A glutamate on a helix of the bacterial toxin HicA sits amid a patch of hydrophobic side chains, with a histidine one turn away. Our starting nanobody surrounds it with residues from its CDR1 and CDR2 loops. Every structure and binding outcome here is computed, not measured.

The target, HicA: MRDADKILEQMRREPANVRFADLYKICEAYFGTPRQRGSSHAVFKTPWPGDPRINIQADKGKAKAYQVRQVLLALDKLERMHRER

The starting nanobody: QVQLVESGGGLVQAGDSLRLACAASGIDGHILPMGWFRQAPGKEREYIARIGWISGITYYADSVKGRYTISRDNAKNTAYLQMNSLKPEDTANYYCAAYIVSLVGGEPVYSDYWGQGTQVTVSS

The predicted pose of the binder on its target:
Amino acid sequence: MRDADKILEQMRREPANVRFADLYKICEAYFGTPRQRGSSHAVFKTPWPGDPRINIQADKGKAKAYQVRQVLLALDKLERMHRER
Amino acid sequence: QVQLVESGGGLVQAGDSLRLACAASGIDGHILPMGWFRQAPGKEREYIARIGWISGITYYADSVKGRYTISRDNAKNTAYLQMNSLKPEDTANYYCAAYIVSLVGGEPVYSDYWGQGTQVTVSS
């Protein structure tokens, strides 16, 4: 839990400076085991059709900044899926 | 065994303030949002405030906007509802709710949890 909070803070503050392994941990925690995985990429399922999608790739051990931003958008959507009842 | 426990309810006079707390425990996963509903006798349940656990983004129903403030303490898994300028119309049972993701065999399970409620009574 504290690890996830620190990673999320880094993702918001410096999306260009996020380790691929850390982004992977966040995606796995909220979206589960990836449906497709290699040493430098992973594709995760979402509970919605279409965008945002979760496809993450490493570049020299770092996550791509635009994909970090896409994951943040996906997390925001996940929070909003709670129905007002 | 996720539990949400509300506290801070009571009997107050119109114009007073109250602060409710909702402490979450037994979580094997991550909170997405937490929020508050209220239900007055003979009325439909009303979703009054919500805060995103990741984003901090808030929502308020028009009936409480400007008078109520929701906040969070992620370290304590606790949400707070500051209620100012209370009116007799605010008399209700106040329920905390959380939307939580857990992994079961590597698969995400998204579930709603509810507290038992705390009574707020505002006398004129």
């Amino acid at each position: 839990m504290r690890d996830a909070d620190k990673i999320l803070e880094q993702m918001r503050r410096e999306p260009a400076n996020v380790r691929f392994a850390d982004l992977y941990k966040i995606c796995e925690a909220y979206f589960g085991t990836p449906r497709q995985r290699g040493s430098s990429h992973a594709v995760f399922k979402t509970p919605w059709p279409g965008d945002p999608r979760i496809n993450i790739q490493a570049d020299k051990g770092k996550a791509k900044a635009y994909q970090v931003r896409q994951v943040l958008l996906a997390l925001d959507k996940l929070e909003r899926m709670h129905r007002e009842r | 065994q996720v539990q949400l426990v509300e506290s801070g309810g009571g009997l107050v006079q119109a114009g007073d303030s109250l602060r409710l707390a909702c402490a979450a425990s037994g979580i094997d996963g991550h909170i997405l949002p937490m929020g508050w509903f209220r239900q007055a006798p003979g009325k439909e349940r009303e979703y009054i405030a919500r805060i995103g656990w990741i984003s901090g983004i808030t929502y308020y129903a028009d009936s409480v906007k400007g008078r109520y403030t929701i906040s969070r303490d992620n370290a304590k898994n606790t949400a707070y509802l500051q209620m100012n300028s209370l009116k007799p119309e605010d008399t209700a049972n106040y329920y905390c709710a959380a939307y939580i993701v857990s992994l079961v065999g590597g698969e995400p399970v998204y579930s709603d949890y509810w507290g038992q409620g705390t009574q707020v009574t505002v006398s004129s």

Numbering runs sequentially along each chain, without an antibody scheme. That glutamate is HicA's Glu79, and the histidine is His82. Mutations are always in the nanobody, and each trial builds on the running best.

Consider Pro33Asp, Val101Ile, Gly106Leu and Asp112Ser. Do they raise, lower or preserve binding? They lower it, the prediction says. Asp33 gains a salt bridge to HicA's Arg83, but Ser112 drops the hydrogen bond to His82, and Leu106 loses glycine's backbone bonds to the target's Thr33. Those losses may outweigh the gain.

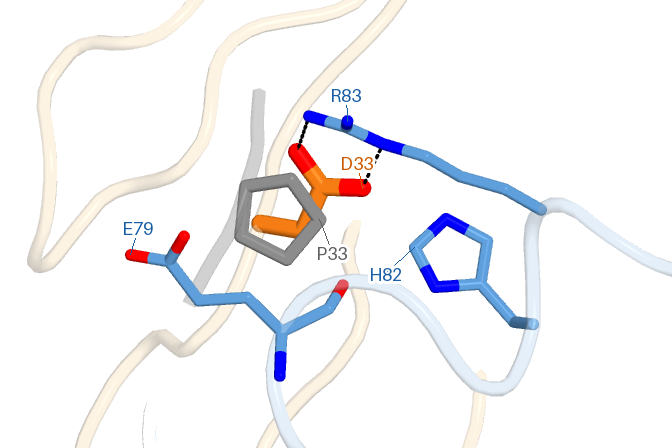
Pro33Asp near Glu79, His82 and Arg83, with the old side chain gray, the new one orange and target residues blue. Here and below, any dashes link polar atoms that lie close in one sampled model; the text goes by what most predictions agree on, which may be fewer bonds.

What would you expect from Ile54Gly, Pro108Ala and Tyr110His? Expect much weaker binding; the variant cannot be placed reliably. Ile54 had nestled against HicA's Leu8, Tyr30, Leu75 and Glu79, Pro108 against Phe31, and Tyr110 against Pro47 and Leu78. All three shrink, probably giving up hydrophobic contact.

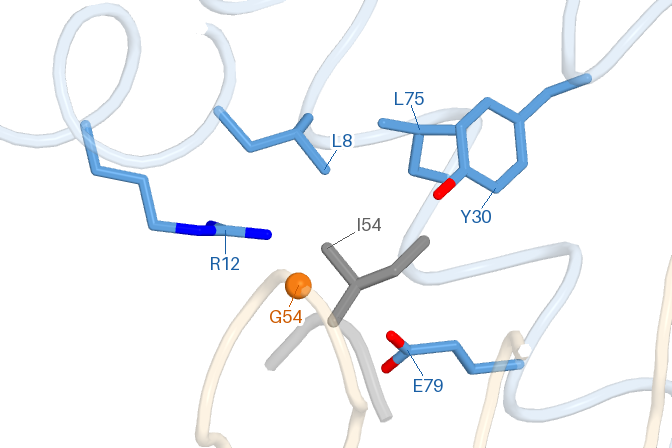
Ile54Gly with the target's Leu8, Tyr30, Leu75 and Glu79.

How does a variant with Ile54Glu, Ile57Asn and Asp112Asn compare with the running best? It is predicted to bind far more weakly, with no dependable arrangement. Glu54 would put a negative charge among HicA's leucines and beside Glu79, a plausible cause, though not an isolated one.

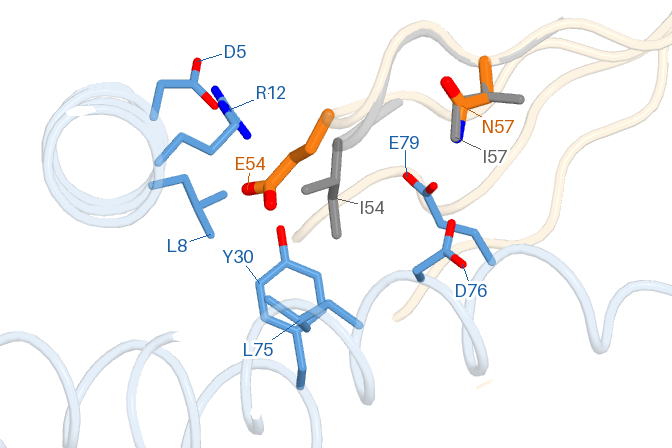
Ile54Glu and Ile57Asn, laid onto the earlier pose, near the target's Leu75, Asp76 and Glu79.

Do Leu32Tyr, Arg50Ile and Pro108Phe improve binding, or are they a liability? They are a large predicted liability, leaving the complex uncertain. Aromatic rings may crowd the places where Leu32 met HicA's Tyr30 and Leu78 and Pro108 met Phe31. Isoleucine also cannot keep Arg50's salt bridge to the target's Glu84.

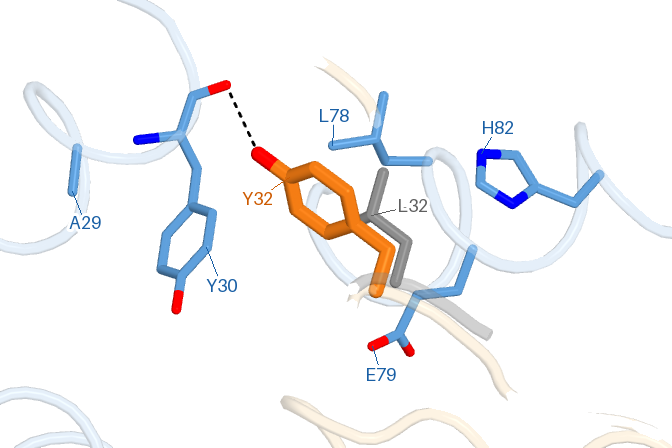
Leu32Tyr beside the target's Tyr30, Leu78 and Glu79.

Take Ile57Leu, Tyr59Glu, Val101Ile and Gly106Thr. Which way does binding move? Down, in the model. Glu59 pairs with HicA's Arg83 and Ile101 stays against Tyr30, but the backbone bonds to the target's Thr33 vanish again. Glycine's flexibility may be what lets CDR3 make them.

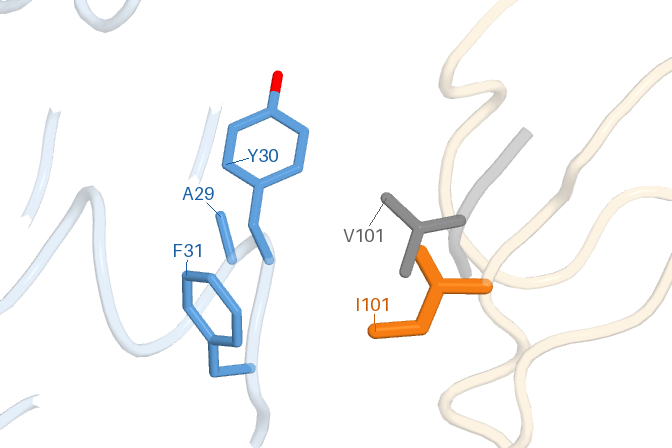
Val101Ile beside the target's Ala29, Tyr30 and Phe31.

What should happen with Arg50Lys, Ile57Phe, Tyr99Asn and Gly106Pro? Expect far weaker binding, with no trustworthy placement. Proline lacks the backbone NH that Gly106 could offer HicA's Thr33, and asparagine removes the ring that lay against His82. The blame cannot be divided among the four.

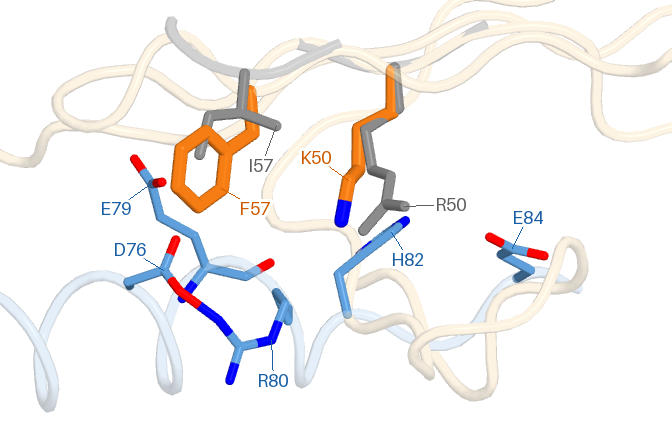
Ile57Phe and Arg50Lys, laid onto the earlier pose, near the target's Asp76, Arg80 and Glu84.

How does the Pro33Ala variant bind compared with the running best? More tightly, by prediction, so it is carried forward. Proline rested against HicA's Glu79 and His82, whereas alanine only grazes Glu79. The contacts don't explain the gain; perhaps removing the rigid ring lets CDR1 settle more comfortably.

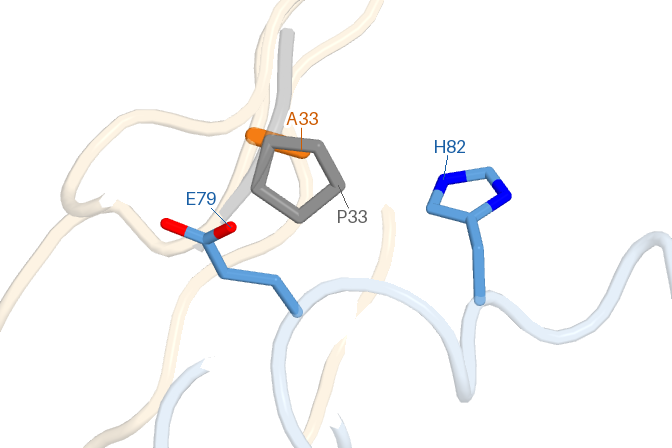
Pro33Ala next to the target's Glu79 and His82.

Are His30Leu, Leu32Ile, Trp53Phe and Tyr99Leu a help or a liability? A predicted help, and all four are kept. The new side chains retain their predecessors' partners, and Ile32 also reaches HicA's Glu79. The target's His82 trades its hydrogen bond with Asp112 for bonds to Tyr47 and the Gly35 backbone, and now touches Ala33. Trimming bulky rings may let that histidine sit deeper.

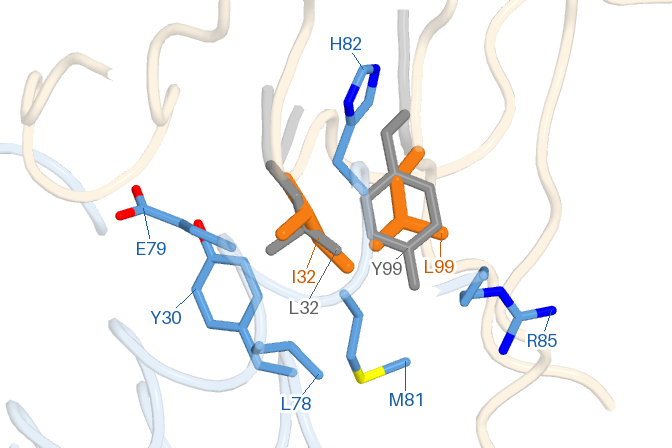
Tyr99Leu and Leu32Ile with the target's Tyr30, Leu78, Met81 and His82.

Consider Arg50Asn, Ser55Tyr and Val101Tyr. Does binding rise, fall or hold? It falls sharply in the prediction, and no clear complex emerges. Tyrosine may be too large both where Ser55 hydrogen-bonded to HicA's Glu79 and where Val101 met Tyr30. Asparagine also shortens the side chain that lay along the target's Arg80 and His82.

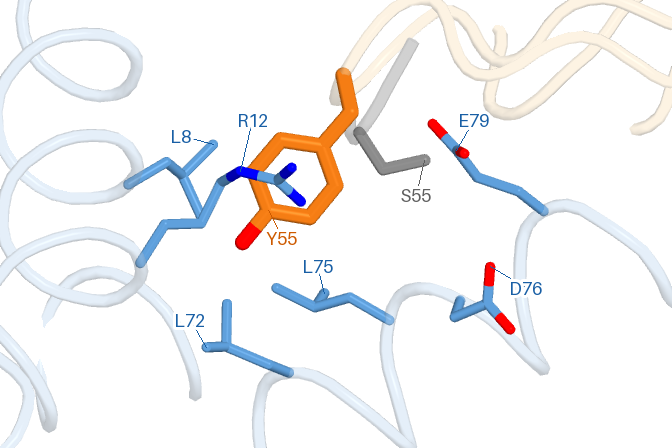
Ser55Tyr near the target's Arg12, Leu75 and Glu79.

What would you expect from Ile31Leu, Val109Thr and Asp112Ala? Expect stronger binding; this becomes the running best. Positions 31 and 109 make no lasting contact with HicA before or after. Ala112 still touches the target's Arg85 but gives up a salt bridge to it, so the contacts leave this gain unexplained.

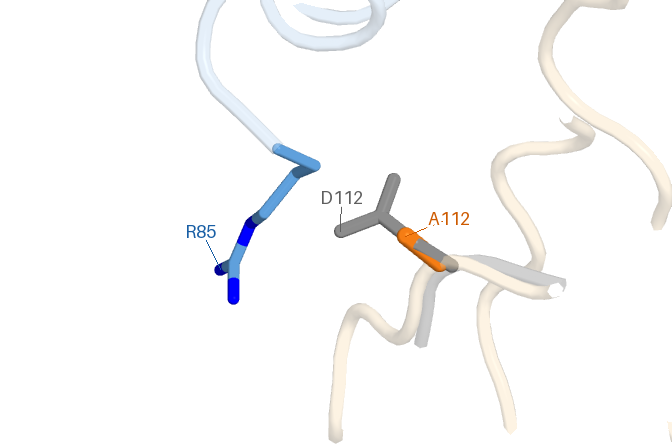
Asp112Ala beside the target's Arg85.

How does Ser55Thr compare with the running best? It is predicted to bind about as well, so serine stays. Threonine preserves the hydrogen bonds to HicA's Glu79 and adds contact with Leu75. The shared hydroxyl seems to matter more than the extra methyl.

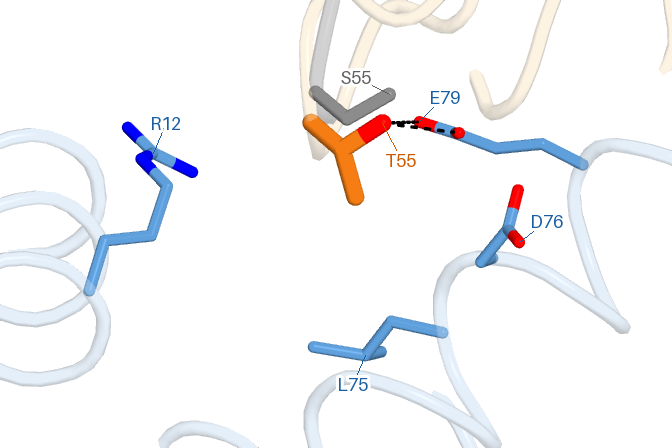
Ser55Thr with the target's Leu75 and Glu79.

Do Phe53Trp, Tyr59His and Leu103Ile help or hurt? They hurt predicted binding. Trp53 keeps the backbone bond to HicA's Glu79 and Ile103 still meets Gly32, but His59 loses tyrosine's hydrogen bond to Arg83. Ala33, Gly35 and Tyr47 also lose links to the target's His82, suggesting a shift in how the nanobody sits.

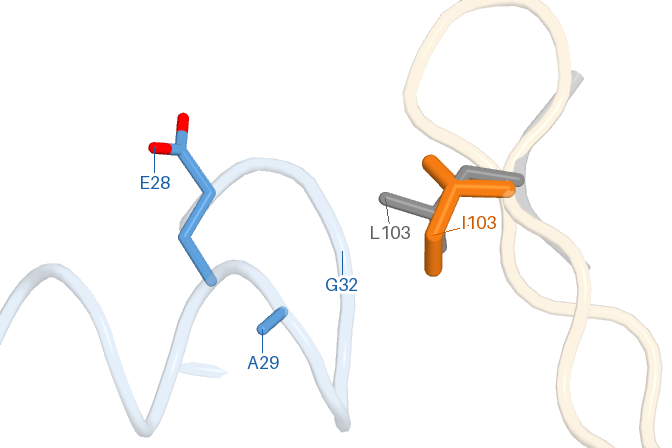
Leu103Ile near the target's Glu28, Ala29 and Gly32.

Now take Leu30His, Ile32Leu and Ala33Pro, which restore starting residues. What happens to binding? It is computed to drop steeply. His30 still meets HicA's Ala29 and Tyr30, but Leu32 no longer reaches Glu79, and positions 33, 35 and 47 lose their hold on His82. CDR1's shape appears to govern how that histidine is received.

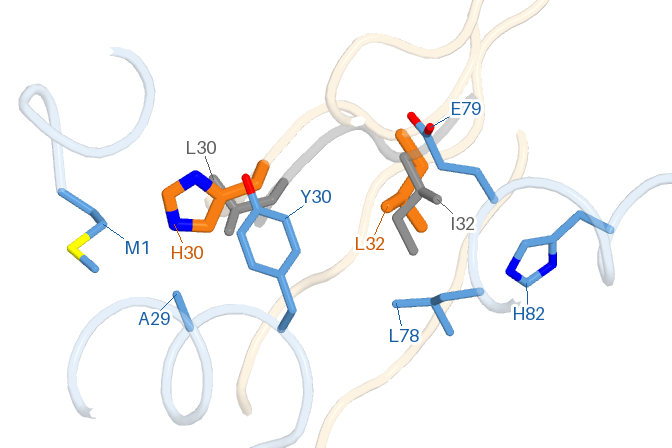
Ile32Leu and Leu30His beside the target's Ala29, Tyr30, Leu78 and Glu79.

What would you expect from Tyr110Ser alone? Expect much weaker binding, with no reliable fit. Tyrosine hydrogen-bonded to the backbone of HicA's Tyr30 while lying against Pro47, Leu78 and Met81. Serine keeps a hydroxyl, but is presumably too short to make that bond or cover the hydrophobic patch.

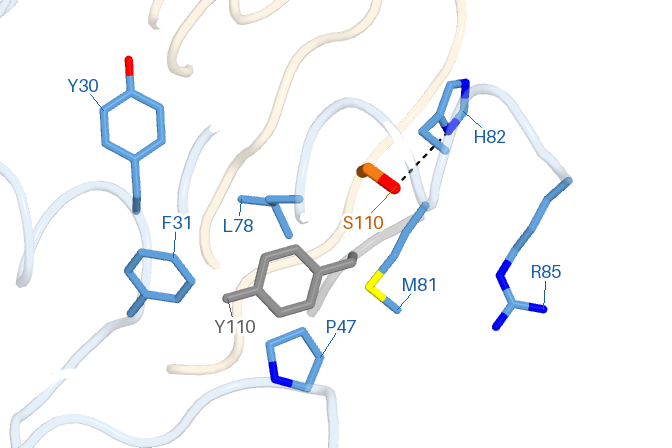
Tyr110Ser with the target's Tyr30, Pro47, Leu78 and Met81.

How does a variant with Gly35Ser, Ile54Asn and Ser55Gly compare? It binds far more weakly in the model. Asn54 hydrogen-bonds to HicA's Glu79 but abandons Tyr30 and Leu75, while Gly55 and Phe53 lose their bonds to Glu79. Ser35 bonds to the target's His82, yet Tyr47 lets go. The new polar contacts apparently cannot repay these losses.

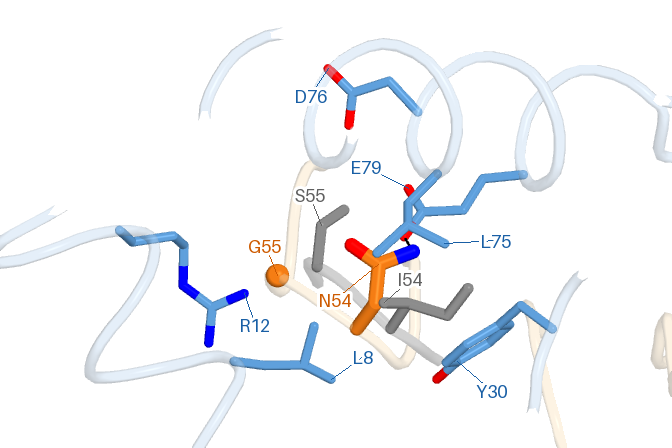
Ile54Asn and Ser55Gly near the target's Leu8, Tyr30, Leu75 and Glu79.

Are Leu30His, Ile32Leu, Phe53Trp and Ile57Ser an improvement or a liability? A large predicted liability. Ser57 gains a hydrogen bond to HicA's Arg80, but Ala33, Gly35 and Tyr47 again lose links to His82. That happens with alanine still at 33, suggesting that alanine alone cannot secure the fit.

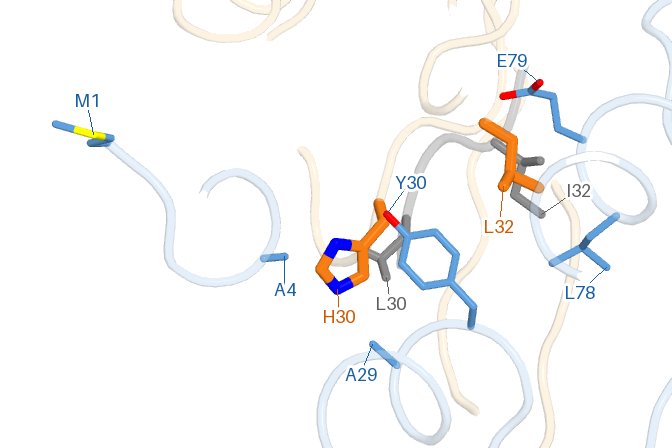
Leu30His and Ile32Leu near the target's Ala29, Tyr30, Leu78 and Glu79.

The best design overall carries His30Leu, Ile31Leu, Leu32Ile, Pro33Ala, Trp53Phe, Tyr99Leu, Val109Thr and Asp112Ala. It is predicted to bind far better than the start, with a confidently modelled interface.

Its sequence: QVQLVESGGGLVQAGDSLRLACAASGIDGLLIAMGWFRQAPGKEREYIARIGFISGITYYADSVKGRYTISRDNAKNTAYLQMNSLKPEDTANYYCAALIVSLVGGEPTYSAYWGQGTQVTVSS

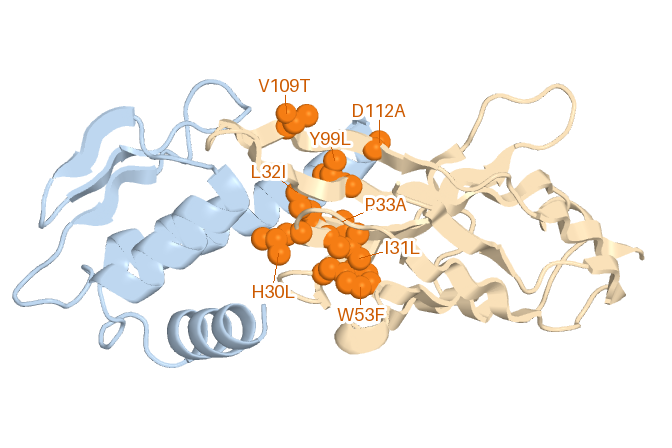
The final complex, with HicA pale blue, the nanobody pale orange and side chains that differ from the start as orange spheres.

So what does HicA want? The predictions favor hydrophobic cover for the patch around its Tyr30, Leu75 and Leu78, supplied by the nanobody's Ile32, Ile54 and Tyr110. For the target's Glu79, they favor backbone hydrogen bonds from CDR2 and a small hydroxyl side chain at 55. For its His82, they favor alanine at 33, with Gly35 and Tyr47 as hydrogen-bond partners and Leu99 alongside. Leu30 and Phe53 belong to the favored set, and glycine at 106 suits the backbone pairing with HicA's Thr33.

The predictions argue against proline at 33 and serine at 110, the clearest lessons because single mutations tested them. With less certainty, they disfavor tiny or polar residues at 54, aromatic bulk at 32, 55, 101 and 108, and salt bridges at the rim that come at the cost of the central fit.